Q: What surface of the target does this nanobody cover?

A: A mostly helical face and the neighbouring loops of the NIF system FeS cluster assembly NifU C-terminal domain-containing protein.

Q: Here is the target sequence: MEDLESKVVEAIKYVRPSLQNDGGDIEFVKLEGYKVYVRLQGACAGCMMAEMTLKNGVERMLKYNVDDKLEVVDLTLEER

And here is the starting nanobody: QVQLQESGGGLVQAGGSLRLSCAASRSIDSFNFMNWYRQPPGMQRELVATITRGGSTNYADSVKGRFTISRDRARNTVYLQMNSLKPEDTGVYYCNAFWMSFSSSSYGDYWGQGTQVTVSS

A model of the two together, with the target as the first chain:
Amino acid sequence: MEDLESKVVEAIKYVRPSLQNDGGDIEFVKLEGYKVYVRLQGACAGCMMAEMTLKNGVERMLKYNVDDKLEVVDLTLEER
Amino acid sequence: QVQLQESGGGLVQAGGSLRLSCAASRSIDSFNFMNWYRQPPGMQRELVATITRGGSTNYADSVKGRFTISRDRARNTVYLQMNSLKPEDTGVYYCNAFWMSFSSSSYGDYWGQGTQVTVSS
């Protein structure tokens, strides 16, 4: 029996190597309902528009590979 | 601009096999992962298989043990080996590639035009 959280964590693993090669990373924090809380780390910490673009990319990836109801909440953007 | 071209579809009897190919116009190592989707007649498109840049694979439950996704980096091609085919596997099969670049703060996805697979009983 696979749950939604396990699928989300697995999918995030798929993008991490390319993010790490670029000097960044992504941290899965929690899943509440269909909201996936993450922290994008390392790259362009002061660039809100760039971070929003990457958050939207993660969301599109999760919708395509896991469940189209998922939404990503980037805690780094929320705390700025 | 990236182009994806599927081939290898056709008509096959139940229990038979087919191998689909998806040729990419650039190195497949430039994508975070590539997918095979299918769209059965009158239904929504569904994910079938995924292969990551690192070689990890994942499958829909309905095809596990029967389908295998693989790649040939030298030919920039991803394959879907479909064994023990069932009429329920009938549909248009699409290749899809996703990429995300942290350094350029950008992402994208690309789709092929699809190849028809028909499994007769």

How are its variants judged?

A: Each is compared with the parent sequence, meaning the best design so far. All structures and binding outcomes are predictions from a modelled interface, not measurements.

Q: What do Ser101Gly and Asp109Pro do in the binder's CDR3?

A: This variant is predicted to bind more weakly. In the parent sequence, Ser101 only grazes target Asp22 and Leu54, while Asp109 lies against target Arg60 and Tyr64 and forms a salt bridge with the arginine. The variant cannot be placed reliably. Glycine loosens a backbone and proline restricts it, so either change might disturb the loop.

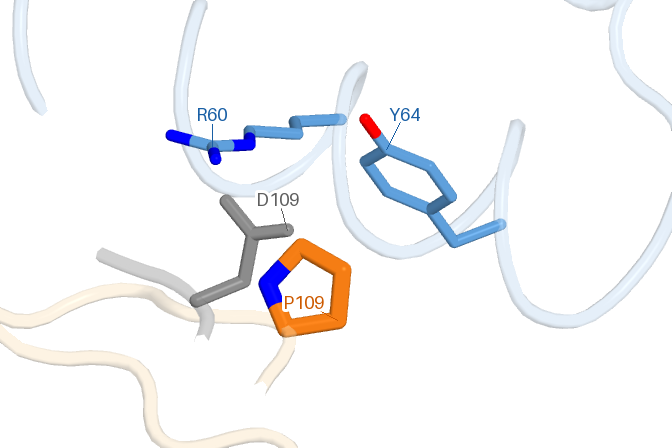
Asp109Pro beside target Arg60 and Tyr64, with the old side chain gray, the new one orange and target residues blue. These views use one predicted model apiece and draw its polar contacts as dashes; the text counts only contacts that most of the models share.

Q: And Asp109Trp alone?

A: Predicted binding is about the same, so the parent sequence stays. Tryptophan still meets target Arg60 and Tyr64 but gives up the salt bridge. Binder Phe98 gains contact with target Val15, while binder Tyr107 loses target Arg60. The charge pair appears replaceable.

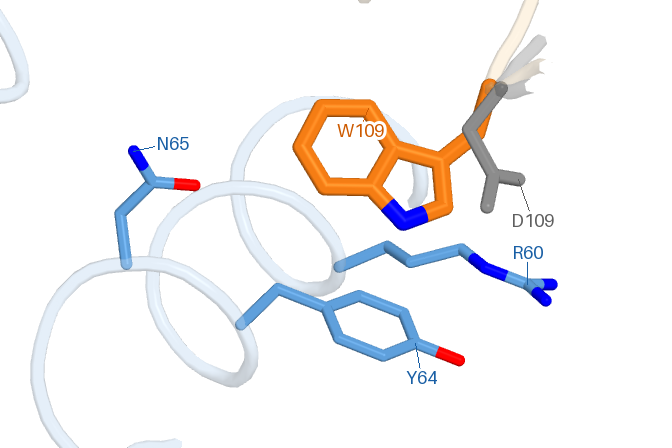
Asp109Trp with target Arg60, Tyr64 and Asn65.

Q: What about Phe33Trp in CDR1 with Asn58Ser in CDR2?

A: The pair is predicted to bind more weakly. Phe33 rests against target Met61 and Asn65, whereas Asn58 only brushes target Tyr14. The larger tryptophan may crowd its site, but there is no dependable bound structure, and neither change is isolated.

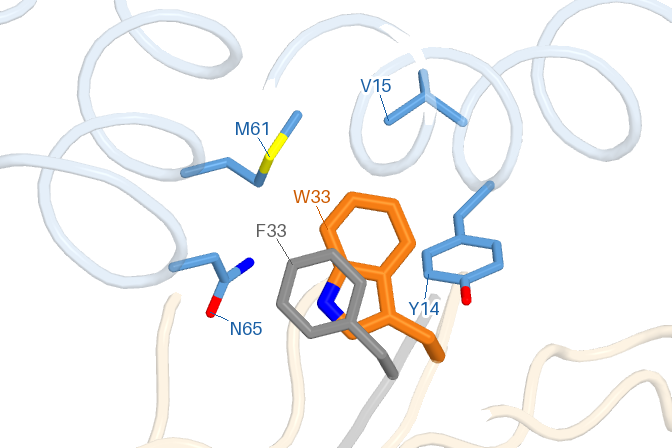
Phe33Trp among target Tyr14, Val15, Met61 and Asn65.

Q: What happens with Asp109Gly?

A: It is predicted to bind more tightly and becomes the parent sequence. Glycine loses the salt bridge and hardly reaches target Arg60 or Tyr64. However, binder Asn96 and Phe98 now contact that tyrosine, and framework Trp111 hydrogen bonds to it. Removing the side chain may let these neighbours settle around the target's ring.

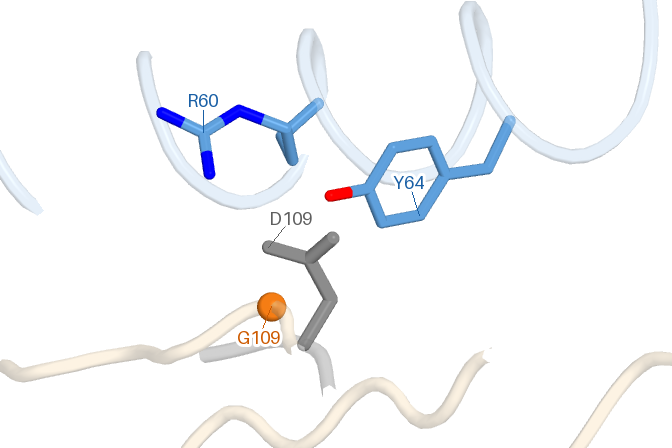
Asp109Gly next to target Arg60 and Tyr64.

Q: How do Asn32Val in CDR1 and Thr52Val in CDR2 fare?

A: Together they are predicted to bind much more weakly. Asn32 touches target Val15 and hydrogen bonds to target Ser18, and Thr52 sits against target Tyr14. Valine side chains cannot hydrogen bond, which might matter here, but the variant's placement is too uncertain to show a cause.

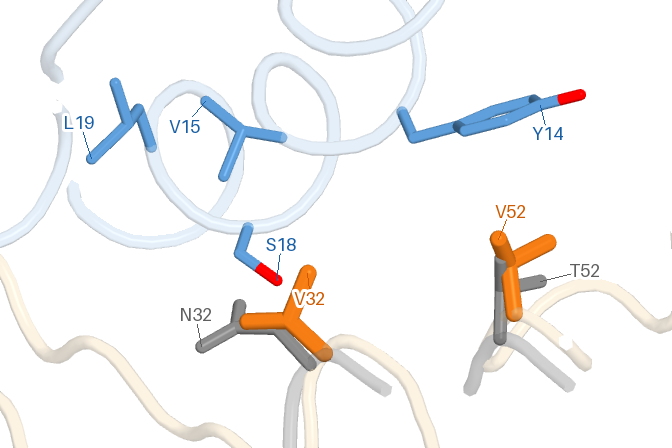
Asn32Val and Thr52Val with target Tyr14, Val15, Ser18 and Leu19.

Q: What about combining Phe33Ile, Thr52Arg, Phe98Val and Phe102Ile?

A: This variant is predicted to bind much more weakly, with no reliable position on the target. In the parent sequence, Phe33 and CDR3's Phe98 share target Met61 and Tyr64. Phe102, also in CDR3, lies among target Leu19, Gly24, Gly42 and Leu54. Smaller branched side chains probably cover less of these surfaces, and arginine may fit poorly beside target Tyr14, but the effects cannot be separated.

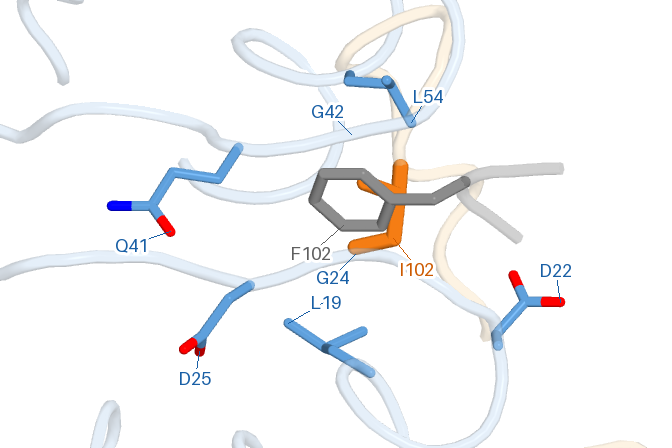
Phe102Ile, laid onto the earlier design's pose, near target Leu19, Asp22, Gly24, Gly42 and Leu54.

Q: And Phe98Tyr with Gly109Leu?

A: The prediction is that it binds more weakly. Tyr98 hydrogen bonds to the backbone of target Gly57 and reaches target Val15, but leaves target Arg60 and Tyr64, which Leu109 now covers. Binder Asn96 loses its contact with that tyrosine, and Trp111 its hydrogen bond. The new interactions apparently do not repay those losses or the cost of burying a hydroxyl.

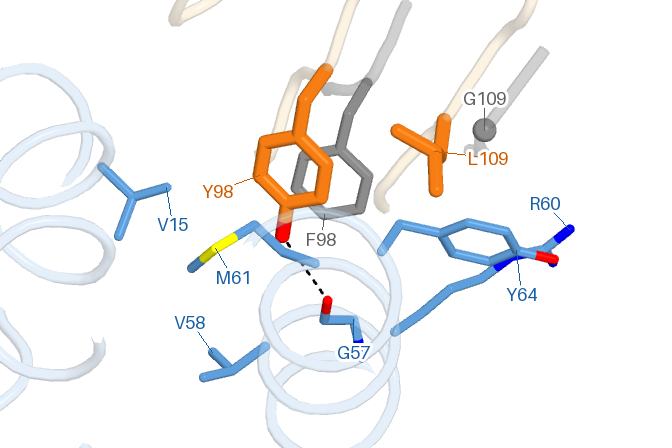
Phe98Tyr and Gly109Leu with target Val15, Gly57, Arg60, Met61 and Tyr64.

Q: What comes of Phe33Ala, Phe98Tyr, Ser103Arg and Ser105Ala?

A: The combination is predicted to bind much more weakly. In the parent's CDR3, Ser103 hydrogen bonds to target Asp22 and Ser105 touches target Ala50. Alanine at 33 removes a ring from target Met61, Tyr64 and Asn65, while Tyr98 adds a polar group nearby. That could spoil the patch, though without a trustworthy structure no single change can be blamed.

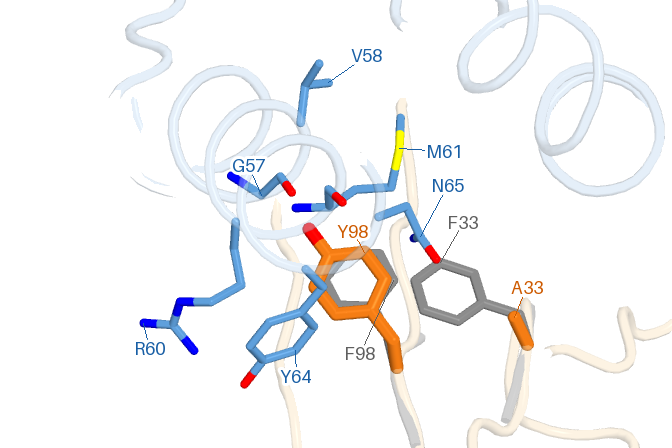
Phe98Tyr and Phe33Ala, laid onto the earlier design's pose, facing target Gly57, Met61, Tyr64 and Asn65.

Q: What does Thr52Val do by itself?

A: It is predicted to bind more weakly. Valine, similar in shape to threonine, keeps the contact with target Tyr14, and binder Ser56 joins it. Farther away, target Tyr64 loses its contact with binder Asn96 and its hydrogen bond to Trp111. The local contacts do not explain the decline.

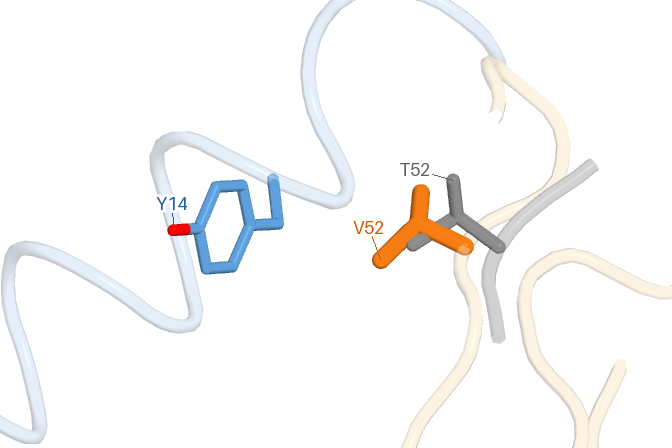
Thr52Val beside target Tyr14.

Q: What if Phe98His is paired with Gly109Leu?

A: That variant is predicted to bind much more weakly. In the parent sequence, Phe98 lies along a target helix, against Gly57, Arg60, Met61 and Tyr64, while binder Gly109 scarcely meets the target. Histidine is smaller and more polar than phenylalanine and may suit this largely nonpolar patch poorly, and leucine could compete for room near target Tyr64. Both ideas remain inferences, since the new contacts cannot be modelled with confidence.

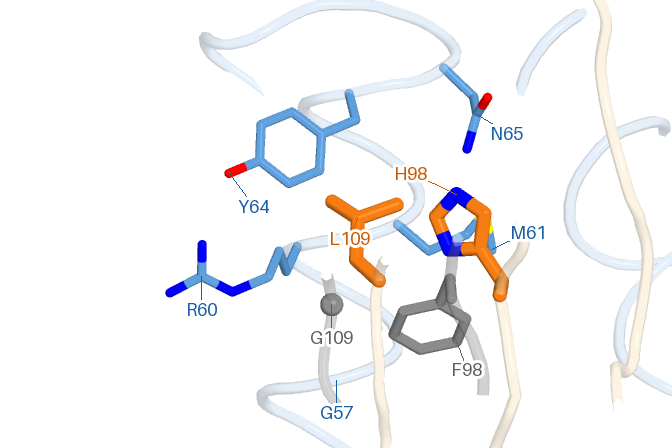
Phe98His and Gly109Leu with target Gly57, Arg60, Met61, Tyr64 and Asn65.

Q: How about Asn32Val, Phe33Leu, Thr52Val and Gly109Leu together?

A: This variant is predicted to bind more tightly, and all four changes enter the parent sequence. Val32 and Leu33 now join position 52 against target Tyr14, with Val32 retaining target Val15 and Leu33 retaining target Met61 and Asn65. Target Ser18 loses its hydrogen bond to position 32 but gains one from binder Arg53. Leu109 covers target Tyr64 as binder positions 33, 96 and 98 withdraw from it.

A hydrophobic cluster around target Tyr14 may explain why valines that were unfavourable before are accepted here. Leu33 is the only change not seen earlier, but it is not isolated, so the credit belongs to the combination.

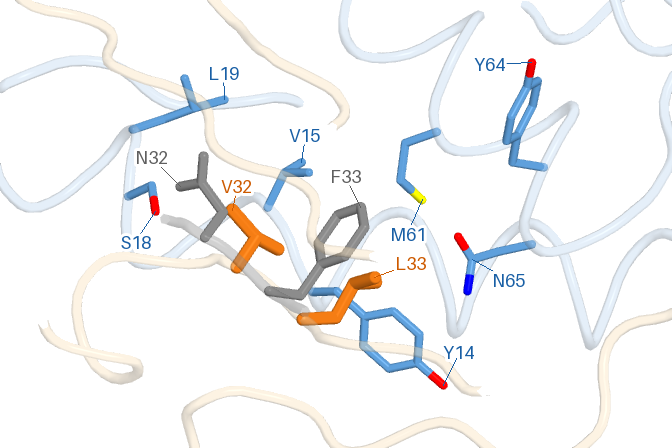
Phe33Leu and Asn32Val among target Tyr14, Val15, Ser18, Met61 and Asn65.

Q: What follows from Gly54Asp in CDR2 and Ser103Arg in CDR3?

A: The pair is predicted to bind more tightly, and both changes are carried forward. Binder position 54 has no steady contact with the target before or after. Arg103 still lies against target Asp22 and keeps the backbone hydrogen bond to it, although the bond from the serine side chain is gone. A positive charge near that acidic residue may help, but no salt bridge appears. The contacts therefore do not account for the gain, and either change could be responsible.

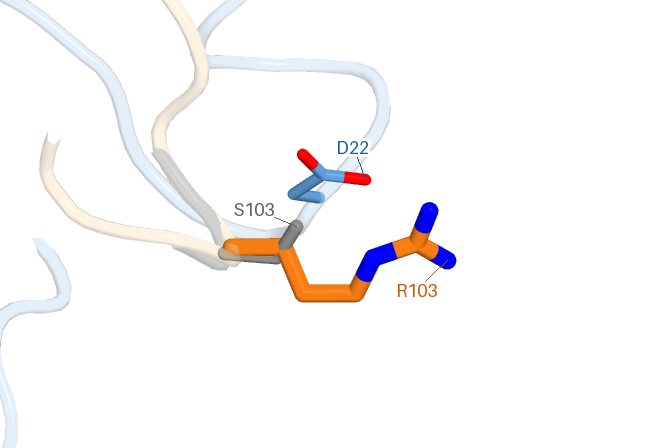
Ser103Arg beside target Asp22.

Q: How does Leu33Ala with Phe98Tyr compare?

A: It is predicted to bind much more weakly than the parent sequence. Leu33 spans target Tyr14, Met61 and Asn65, and Phe98 covers target Gly57 and Met61. Alanine is probably too short to bridge that space, and tyrosine brings a hydroxyl to the same patch. Both substitutions also occur in an earlier variant with a large predicted loss, but neither variant yields a reliable complex or separates their effects.

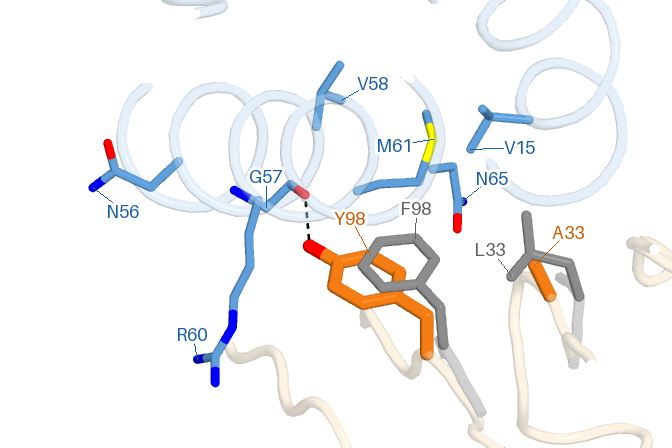
Phe98Tyr and Leu33Ala with target Val15, Gly57, Met61 and Asn65.

Q: What does Phe102Tyr do?

A: Predicted binding is essentially unchanged, and the parent sequence keeps phenylalanine. Either ring sits against target Leu19, Asp22, Gly23, Gly24 and Leu54. Tyrosine gives up packing against target Gly42 and Ala43 and instead hydrogen bonds to the backbone of target Ala43 and Cys44. The added hydroxyl seems to find partners in that loop, perhaps just enough to offset the lost packing and its removal from water.

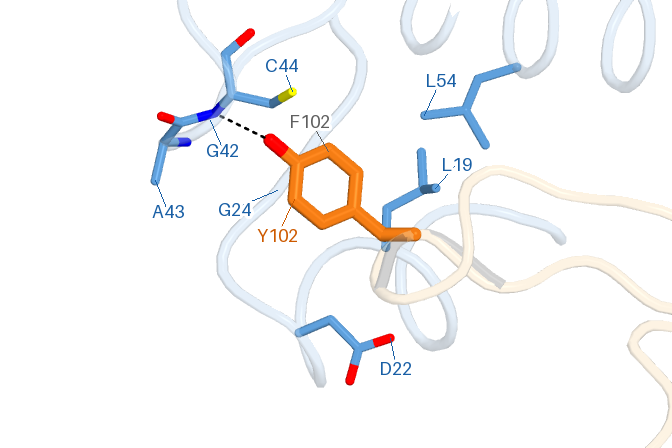
Phe102Tyr among target Leu19, Asp22, Gly42, Ala43, Cys44 and Leu54.

Q: And Ser101Pro, Arg103Gln, Ser105Lys and Tyr107Asp, all in CDR3?

A: With these changes the nanobody is predicted to bind much more weakly. In the parent sequence, Ser101 skims the target, Arg103 meets target Asp22, Ser105 touches target Ala50, and Tyr107 lies across target Thr53, Asn56 and Gly57. Aspartate replaces that broad ring with a short charged group, lysine adds bulk, and proline may bend the loop beside Phe102. Any of these could contribute, as the variant's bound arrangement is uncertain.

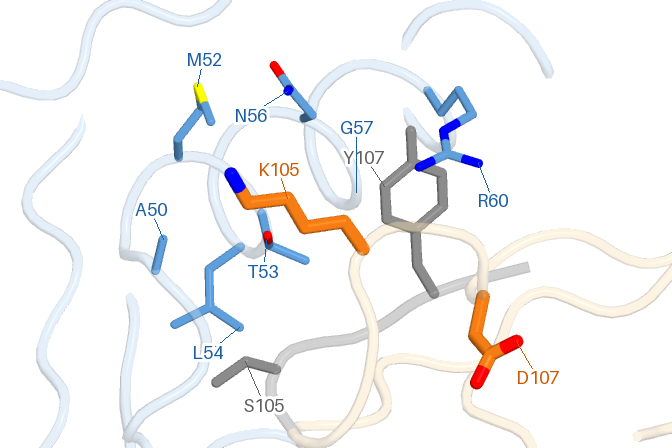
Tyr107Asp and Ser105Lys facing target Ala50, Thr53, Asn56 and Gly57.

Q: What about Leu33Tyr with Ser101Gly?

A: The prediction has it binding much more weakly, with no dependable placement. Tyrosine may be too bulky or polar for the space Leu33 fills between target Tyr14, Met61 and Asn65. Ser101 makes little contact itself, but glycine there could loosen the loop between binder Met100 and Phe102, which both touch the target extensively. The two possibilities cannot be told apart.

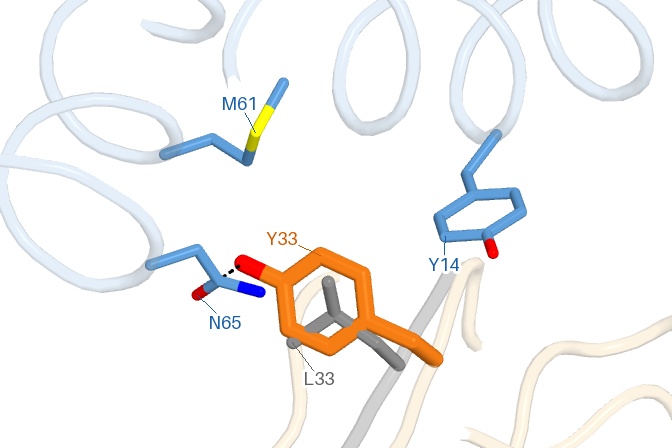
Leu33Tyr with target Tyr14, Met61 and Asn65.

Q: What happens with Phe102Pro?

A: This single change is predicted to make the nanobody bind much more weakly. Proline touches target Ser18, Leu19 and Asp22 but no longer reaches target Gly23, Gly24, Gly42, Ala43 or Leu54. Its neighbours are affected too: binder Met100 loses target Val15 and Leu19, and binder Arg103 stops packing against target Asp22. Proline probably both leaves the pocket unfilled and distorts the surrounding loop.

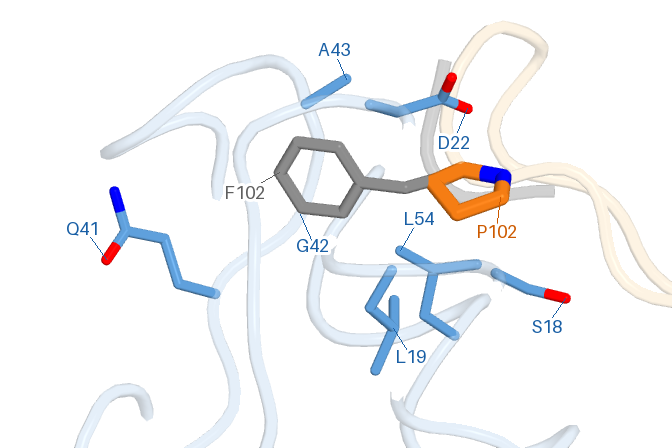
Phe102Pro near target Ser18, Leu19, Asp22, Gly42, Ala43 and Leu54.

Q: Which design is best overall?

A: The one carrying Asn32Val, Phe33Leu, Thr52Val, Gly54Asp, Ser103Arg and Asp109Leu, the last reached by way of glycine. It is predicted to bind much more tightly than the starting nanobody, with moderate confidence in the modelled interface.

Its sequence is: QVQLQESGGGLVQAGGSLRLSCAASRSIDSFVLMNWYRQPPGMQRELVATIVRDGSTNYADSVKGRFTISRDRARNTVYLQMNSLKPEDTGVYYCNAFWMSFRSSSYGLYWGQGTQVTVSS

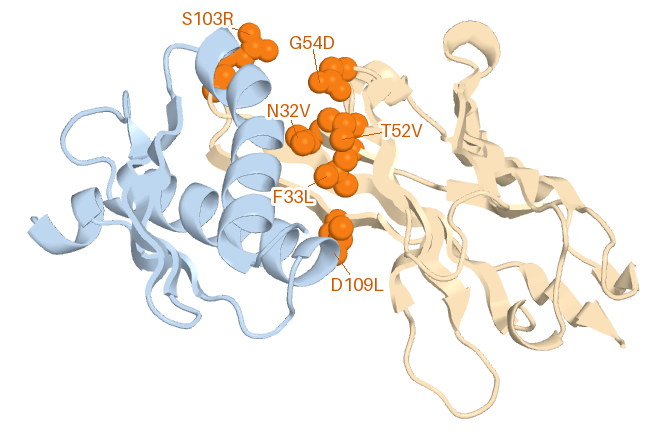
The whole final complex, with the target pale blue, the binder pale orange and the side chains that differ from the start as orange spheres.

Q: So what does this target want from a binder?

A: The predictions favor a largely hydrophobic CDR3. An aromatic ring at binder position 102, phenylalanine or tyrosine, fills the pocket between target Leu19, Leu54 and the adjoining loops. Phe98 covers target Gly57 and Met61. Met100 and Tyr107 extend the contact along the target's helices, although neither is tested on its own.

They also favor Val32, Leu33 and Val52 as a group around target Tyr14, together with Leu109 against target Arg60 and Tyr64, where a salt bridge appears unnecessary. Hydrogen bonds surround this core: binder Arg53 to target Ser18, binder Asn58 to target Tyr14, binder Asn35 to target Asn65, framework Tyr37 to the backbone of target Tyr64, and the backbone of binder Arg103 to target Asp22.

The clearest thing to avoid is proline at 102. Variants that replace Phe98 or Ser101, or put alanine, isoleucine, tyrosine or tryptophan at 33, are also predicted to bind more weakly, though always alongside other changes. That context matters, since Val52 is disfavored alone yet belongs to the combination the predictions favor most.